# Reading a galectin minibinder one mutant at a time

A phenylalanine sat one residue from the end of the target, a galectin from Archelosauria, and the starting minibinder gathered a cluster of hydrophobic side chains around its ring.

Target sequence: MCPLHQPSRCPHSFALNMGRAGWDLALHFNPRFESHGDARIIICNSLQGGEWGEEQREPDFPFQQGQDAKICISFDADELTVALSGEQQLTFPNRLGLETVEFLSVEGDFRVKSIKFK

Starting binder, 71 residues: PLEYNLGEVVIGDDGYYPKAKIKISEDGKDITITLYYDDDDDDDDDDDDEPVELTFSLDEPVDEVEFEIEL

The two are predicted to dock like this:
């Protein structure tokens, strides 16, 4: 059964991608507010040459609809660190071993208020 | 138009960009941001559907990127 409480596939999810290009992502960061049995969970994965790796599921979900959120991502060759609201932080292994990030994208049912580069 | 200051790009109240792409140069200092109005694959009306592009340079290589979003 498709998620009946959403008008499109997953209009209450968003994705942040980070890597070298759209086909080489050290991090695919995908908070899901609701989907097929996945309610309020963060999915993280890698994409190498267009092929997904193993999902990492993070059950601590700090996002709420109708609220602003800050997401700060730092990286090095060993791991990526995502700092979230409420002093929450998660890490994801840098499976591709990228020492630099040349590509990011963000998309979803939200509005981007600002982007800061540090 | 978009505003940026000290490495921060602020999107105005009139802007709605559900998708953004960012390219960073190899030395981490040159940033190109492309903002898309929607996920529309219809191209018969270009006045409202053209992406907005902003390019700028930083004094130091980028180590972190912070997004502030309204859910």
């Amino acid at each position: 059964m498709c998620p009946l409480h959403q008008p499109s596939r997953c209009p209450h999810s968003f994705a942040l991608n980070m890597g070298r290009a759209g086909w080489d992502l050290a991090l695919h960061f995908n908070p899901r507010f609701e989907s097929h049995g996945d309610a309020r969970i963060i999915i993280c994965n890698s994409l190498q040459g267009g092929e997904w790796g193993e999902e990492q599921r993070e059950p601590d979900f700090p996002f709420q609809q109708g609220q602003d959120a800050k997401i700060c991502i730092s990286f090095d060759a060993d791991e990526l660190t995502v700092a979230l609201s409420g002093e929450q932080q998660l890490t994801f292994p840098n499976r591709l071993g990228l020492e630099t990030v040349e590509f990011l994208s963000v998309e979803g049912d939200f509005r981007v208020k600002s982007i800061k580069f540090k | 138009p978009l505003e940026y200051n000290l490495g921060e790009v602020v999107i105005g109240d009139d802007g709605y960009y559900p998708k953004a792409k960012i390219k960073i140069s190899e030395d981490g200092k040159d940033i190109t941001i492309t903002l898309y109005y929607d996920d529309d694959d219809d191209d018969d009306d270009d006045d409202d559907d053209e992406p907005v592009e902003l390019t700028f340079s930083l004094d130091e290589p980028v180590d972190e990127v912070e997004f502030e979003i309204e859910l």

All structures and binding effects described here were predicted by computer, and none was measured in a laboratory.

That ring belonged to target Phe117. Along the site, the binder's second, third and sixth strands paired with target strands through backbone hydrogen bonds. A script chose the mutations. Each mutant was made from the best design so far and compared with it, and its mutations were carried forward only if it did better.

## P18A/K19E

P18A/K19E underperformed the starting design in silico. In the binder's third strand, Pro18 had made a backbone hydrogen bond with target Gly108, and Lys19 had rested against target Glu107. Ala18 held no lasting contact, and Glu19 only grazed target Val106. Placing an acid near an acid may have loosened this stretch, though either mutation could have been responsible.

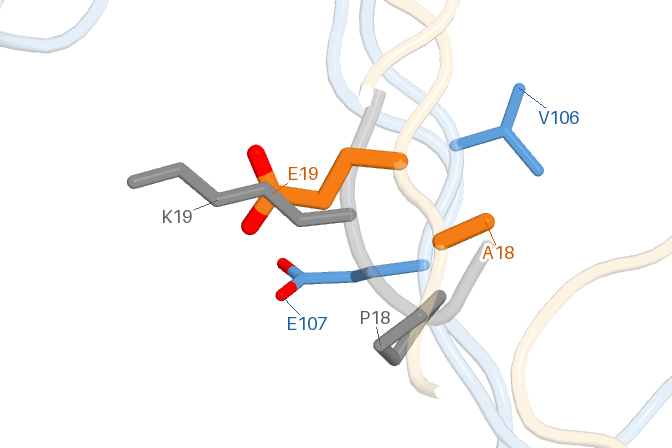
P18A/K19E near target Val106 and Glu107, with the old binder laid onto the new pose, old side chains in gray, new ones in orange and target residues in blue. Dashes in these pictures mark polar contacts in a single prediction; a bond that most other predictions lack is treated as absent in the text.

## E66R/F67D

This sixth-strand mutant, E66R/F67D, underperformed by a wide margin in silico. Binder Glu66 had touched target Cys72 and Lys116, while binder Phe67 had nestled among target Leu16, Leu104, Val106 and Ile115. The mutant could not be placed reliably on the target. Putting a charge into that oily pocket was the likeliest cause, although the arginine may have contributed.

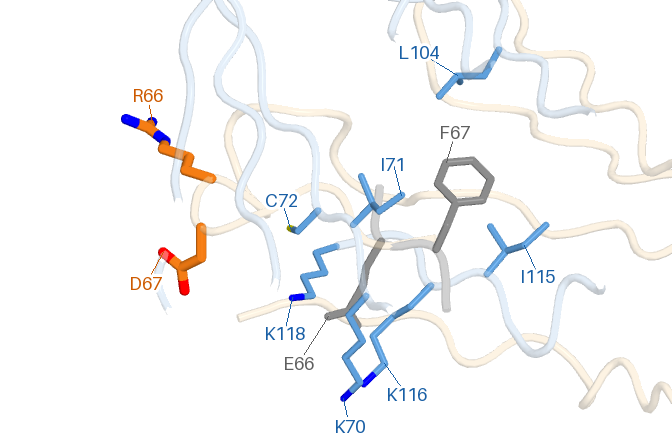
E66R/F67D laid onto the earlier design's pose, near target Cys72, Leu104, Ile115 and Lys116.

## P18N/I69L

P18N/I69L outperformed the starting design in silico and became the best design so far. Binder Asn18 kept the backbone bond with target Gly108. In the sixth strand, Leu69 still met target Phe14 and Phe110, but its side chain traded target Ala69 for Val112. Binder Leu71 picked up target Ala69, and binder Tyr17 gained a backbone bond with target Val112. Leucine's shape may have suited the pocket better, but neither mutation was tested alone.

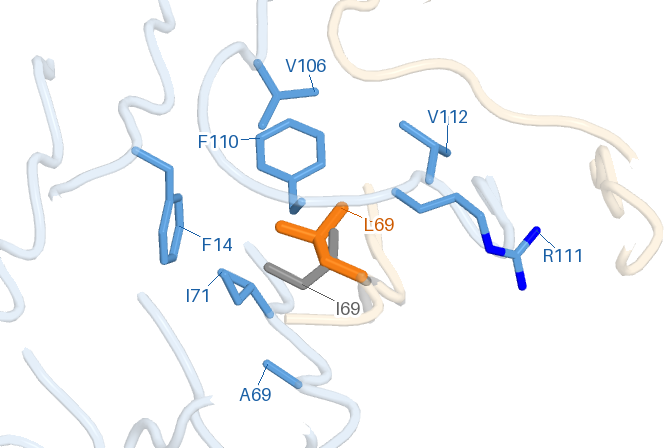
I69L among target Phe14, Ala69, Phe110 and Val112.

## I11V/K21I

Adding I11V/K21I gave a mutant that outperformed the best design so far in silico, and both mutations were carried forward. In the second strand, Val11 kept isoleucine's contact with target Val112 and backbone bond with target Lys113, and now also leaned against that lysine. Binder position 21 only brushed the target before and after. Because isoleucine favors strands, it may have helped by steadying the third strand.

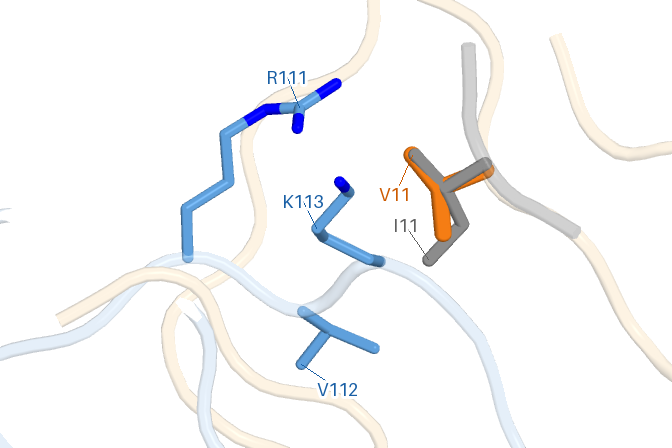
I11V beside target Arg111, Val112 and Lys113.

## A20Q/E26V

A20Q/E26V underperformed heavily in silico. Binder Val26 removed a loop acid lying near target Glu102, bonded to that residue's backbone and touched target Val101. However, binder Gln20 lost alanine's backbone bond with target Val106. The pose shifted, and binder Gly7 and Val9 lost their backbone bonds too. The broken strand pairing probably outweighed any local gain.

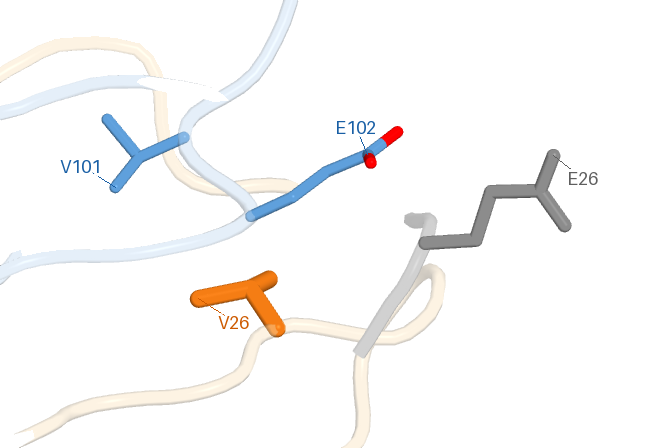
E26V near target Val101 and Glu102, with the old binder laid onto the new pose.

## E8V/E70D

With E8V/E70D, the binder underperformed in silico. Val8 still lay against target Lys116, and Asp70 kept glutamate's contacts, including the salt bridge with target Arg111. The visible loss was in a binder loop, where the backbones of Gly12 and Gly15 stopped bonding to that arginine. Removing an acid beside target Lys116 may also have cost some attraction.

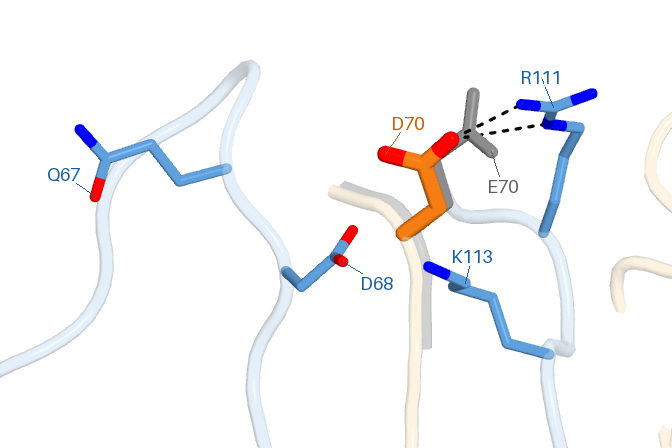
E70D with target Asp68, Arg111 and Lys113.

## E68L/E70D

E68L/E70D came out about level in silico and was not kept. Binder Leu68 removed a negative charge near target Asp68 while preserving the backbone bonds and the packing against target Lys70 and Lys113. Binder Asp70 again held its salt bridge. This hinted that E8V had caused the previous loss, unless leucine was masking a cost of the aspartate.

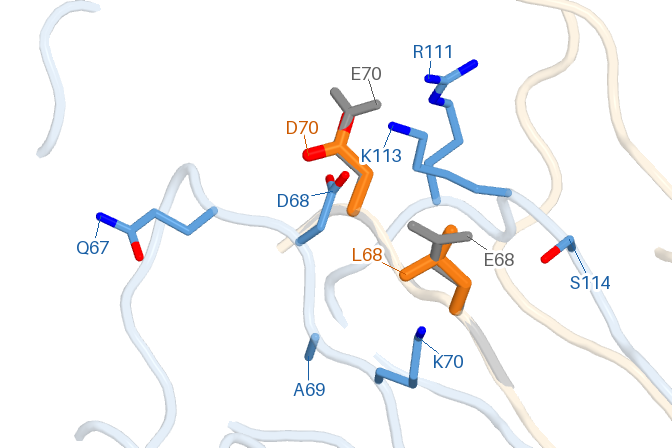
E68L/E70D near target Asp68, Lys70, Arg111 and Lys113.

## E8N/Y17N

The E8N/Y17N mutant underperformed badly in silico. Binder Asn8 left target Lys116 and only skimmed Ser114. In the binder's loop, Asn17 lost tyrosine's backbone bond with target Val112, and neighboring Tyr16 came off target Arg111. The shorter side chains may have supported this strand and loop less well.

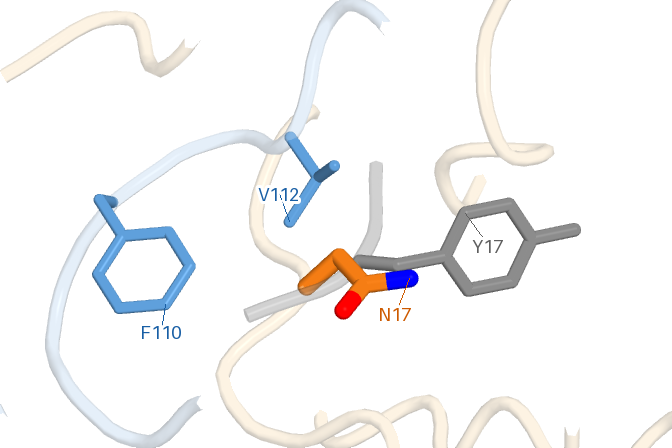
Y17N beside target Phe110 and Val112.

## I24V/V65E

In silico, I24V/V65E greatly underperformed the best design so far. Binder Ile24 had packed against target Glu102 and Leu104, and binder Val65 against target Leu104 and Phe117. Neither replacement kept that packing. The pose moved, and the backbone of Glu65 paired with target Phe75 instead of Ile73. A charge in this hydrophobic cluster was probably disruptive, and the smaller residue at 24 may have added a gap.

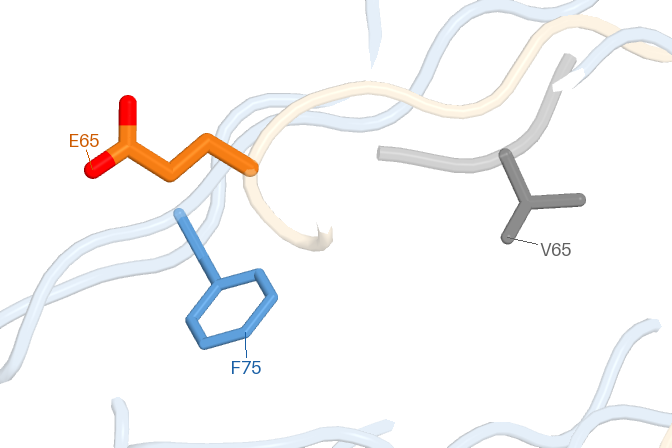
V65E near target Phe75, with the old binder laid onto the new pose.

## G7K/K19N

G7K/K19N underperformed severely in silico. Binder Lys7 kept the backbone bond with target Phe117, and Asn19 stayed against target Glu107, but binder Asn18 lost its bond with target Gly108. The contacts only partly explained so large a drop. Glycine's flexibility or lysine's positive charge may have mattered.

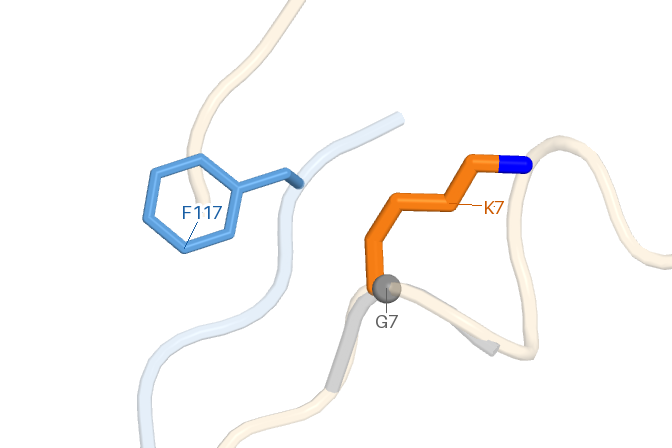
G7K next to target Phe117.

## V9P/K19I

The pair V9P/K19I underperformed by a large margin in silico. Binder Ile19 still touched target Glu107, but Pro9 lost valine's backbone bond with target Ile115. Binder Glu8 and Val11 lost contacts as well. Proline has no backbone amide hydrogen to donate, which plausibly unzipped the second strand from the target.

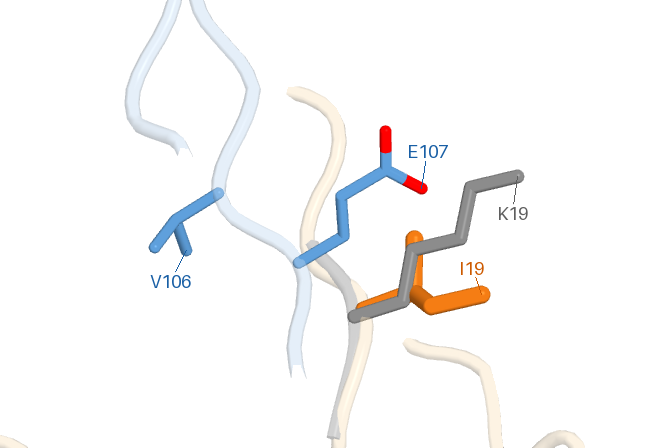
K19I beside target Val106 and Glu107.

## I22F/E70Q

I22F/E70Q strongly underperformed in silico. Binder Phe22 touched the same target residues as isoleucine had, Leu104, Ile115 and Phe117, although its larger ring may have crowded them. Binder Gln70 kept its backbone bond and packing but, being neutral, gave up the salt bridge with target Arg111. Either change could have driven the loss.

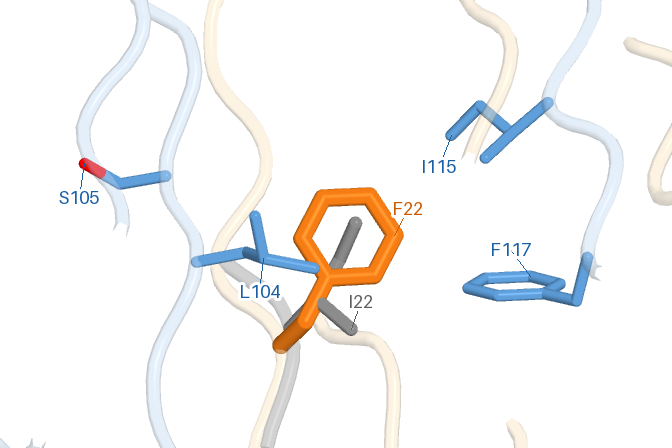
I22F among target Leu104, Ile115 and Phe117.

## Y17K/E64Y

Carrying Y17K/E64Y, the binder underperformed sharply in silico. Lys17 preserved the backbone bond with target Val112, yet nearby binder Gly12 and Gly15 let go of target Arg111. In the sixth strand, Tyr64 lost glutamate's salt bridge with target Lys118 and its contact with target Ser74. Both the loosened loop and the missing acid were plausible causes.

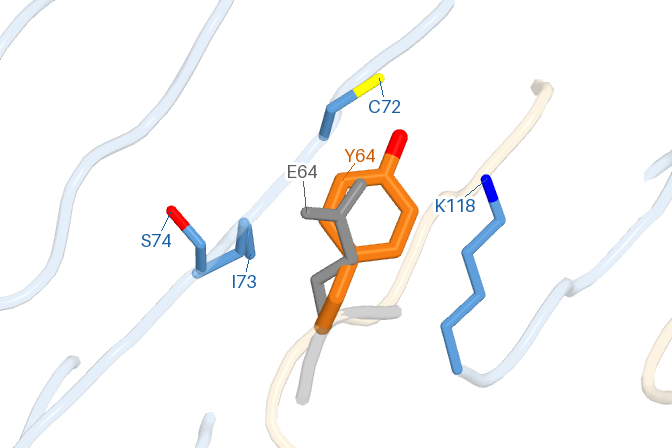
E64Y near target Cys72, Ser74 and Lys118.

## I33V/E68P

I33V/E68P underperformed heavily in silico. In the binder's fourth strand, Val33 still reached target Phe117. Binder Pro68 lost the backbone bond with target Ser114 and the packing against target Lys70, and the loop glycines again released target Arg111. As at position 9, proline in a paired strand was the likelier problem.

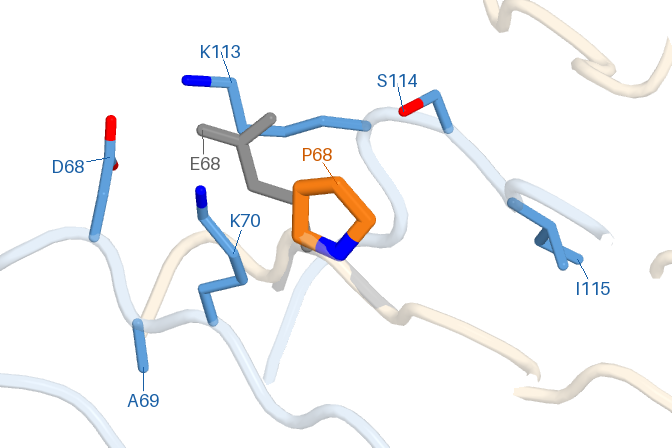
E68P with target Lys70, Lys113 and Ser114.

## V10Y/N18I

The V10Y/N18I mutant underperformed badly in silico. Binder position 10 made only glancing contact before and after. Binder Ile18 lost the backbone bond with target Gly108, which proline and asparagine had both made, and the loop glycines lost target Arg111. Isoleucine, like alanine earlier, may have been less suited to the bend leading into the third strand.

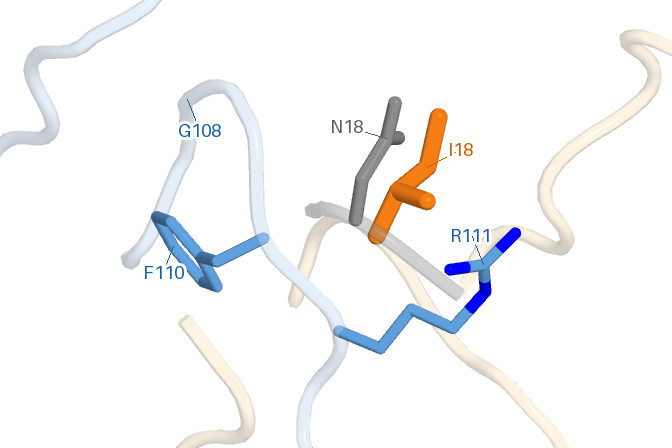
N18I near target Gly108, Phe110 and Arg111.

## G7W/K19R

G7W/K19R underperformed the best design so far in silico. Binder Trp7 retained the backbone bond with target Phe117, and Arg19 remained against target Glu107, so the contacts offered no clear explanation. The loss was milder than with G7K/K19N, perhaps because position 19 stayed positive.

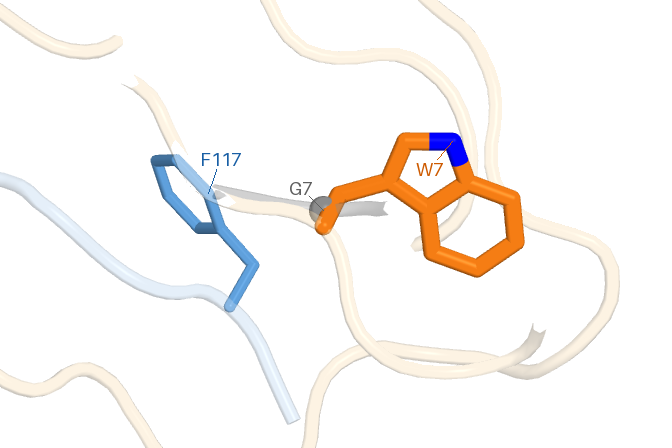
G7W next to target Phe117.

## D41S/E64D

D41S/E64D roughly matched the best design so far in silico and was set aside. Binder position 41, in a loop, had no lasting target contact in either form. Binder Asp64 lost the salt bridge with target Lys118 but hydrogen-bonded to target Ser74, which may have been an even trade.

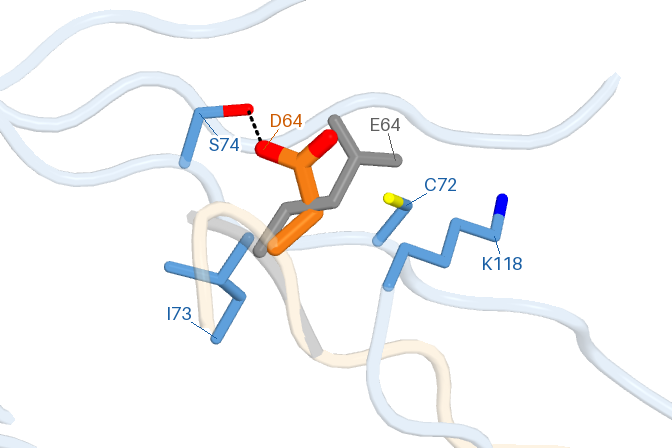
E64D with target Cys72, Ser74 and Lys118.

## E8Q/V10F

In silico, E8Q/V10F underperformed. Binder Gln8 stayed against target Lys116, and Phe10 settled onto target Ser114, which valine had only grazed. New salt bridges formed elsewhere, while binder Gly15 lost its bond to target Arg111. That loss, or the missing charge at position 8, may have outweighed the added contacts.

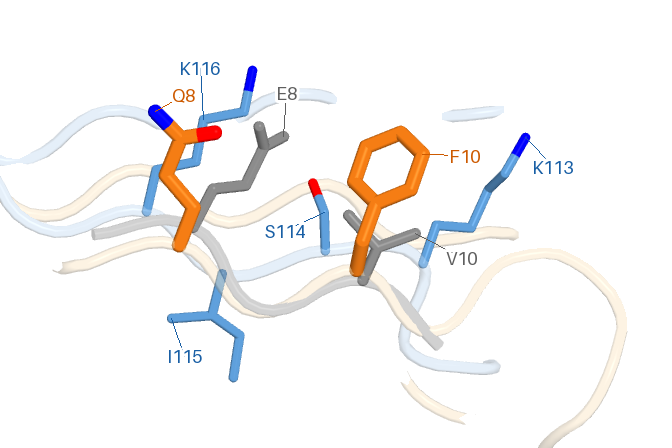
E8Q/V10F along target Lys113, Ser114, Ile115 and Lys116.

## E66Q/E68K

E66Q/E68K made little difference in silico and was not kept. Binder Gln66 gave up a salt bridge with target Lys118 and gained contact with target Lys70. Binder Lys68 removed the like-charge pairing with target Asp68 but no longer touched target Lys70. Both kept their backbone bonds, which probably mattered more here than charge.

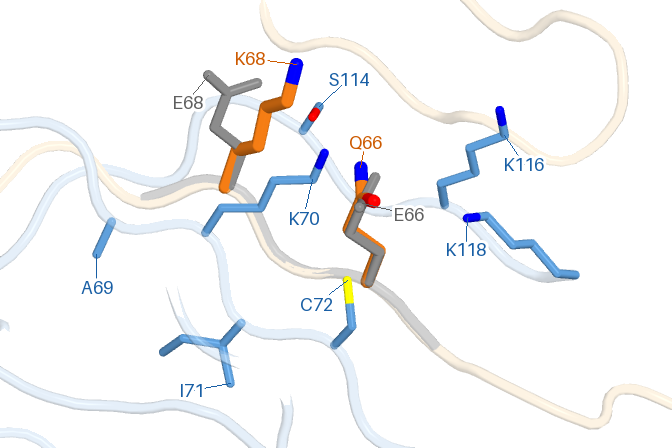
E66Q/E68K near target Lys70, Cys72, Ser114, Lys116 and Lys118.

## The final design: I11V/P18N/K21I/I69L

The best design overall carried I11V/P18N/K21I/I69L. It outperformed the starting design in silico, and its interface was predicted with confidence.

Final sequence: PLEYNLGEVVVGDDGYYNKAIIKISEDGKDITITLYYDDDDDDDDDDDDEPVELTFSLDEPVDEVEFELEL

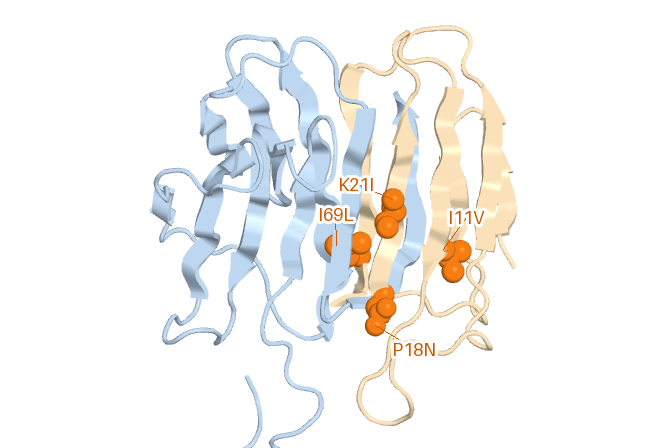
The final complex, with the target in pale blue, the binder in pale orange and the I11V/P18N/K21I/I69L side chains as orange spheres.

## What this galectin wanted from a binder

The predictions favored unbroken strand pairing around a hydrophobic core. Binder positions 7, 9 and 11, the even positions from 18 to 24, and the run from 63 to 71 supplied backbone bonds. Binder Ile22, Ile24, Val65 and Phe67 covered target Leu104 and its neighbors, while binder Ile31, Ile33, Phe56 and Val62 helped enclose target Phe117. Leucines at binder positions 69 and 71 suited the pocket at target Phe14.

Around that core, the favored binder had valine at 11, isoleucine at 21, an asparagine at 18 bonded to target Gly108, and a lysine at 19 beside target Glu107. Acids at 8, 64 and 70 faced target Lys116, Lys118 and Arg111, respectively, and the loop containing Gly12 and Gly15 also held that arginine. Binder position 68 tolerated leucine or lysine, and 66 tolerated glutamine.

Because mutations came in pairs, these single-position preferences were inferences. The predictions argued most clearly against proline at binder positions 9 or 68 and acids at 65 or 67. Mutants with larger side chains at 7, 10, 20 or 22 also fared worse, even when they gained contacts.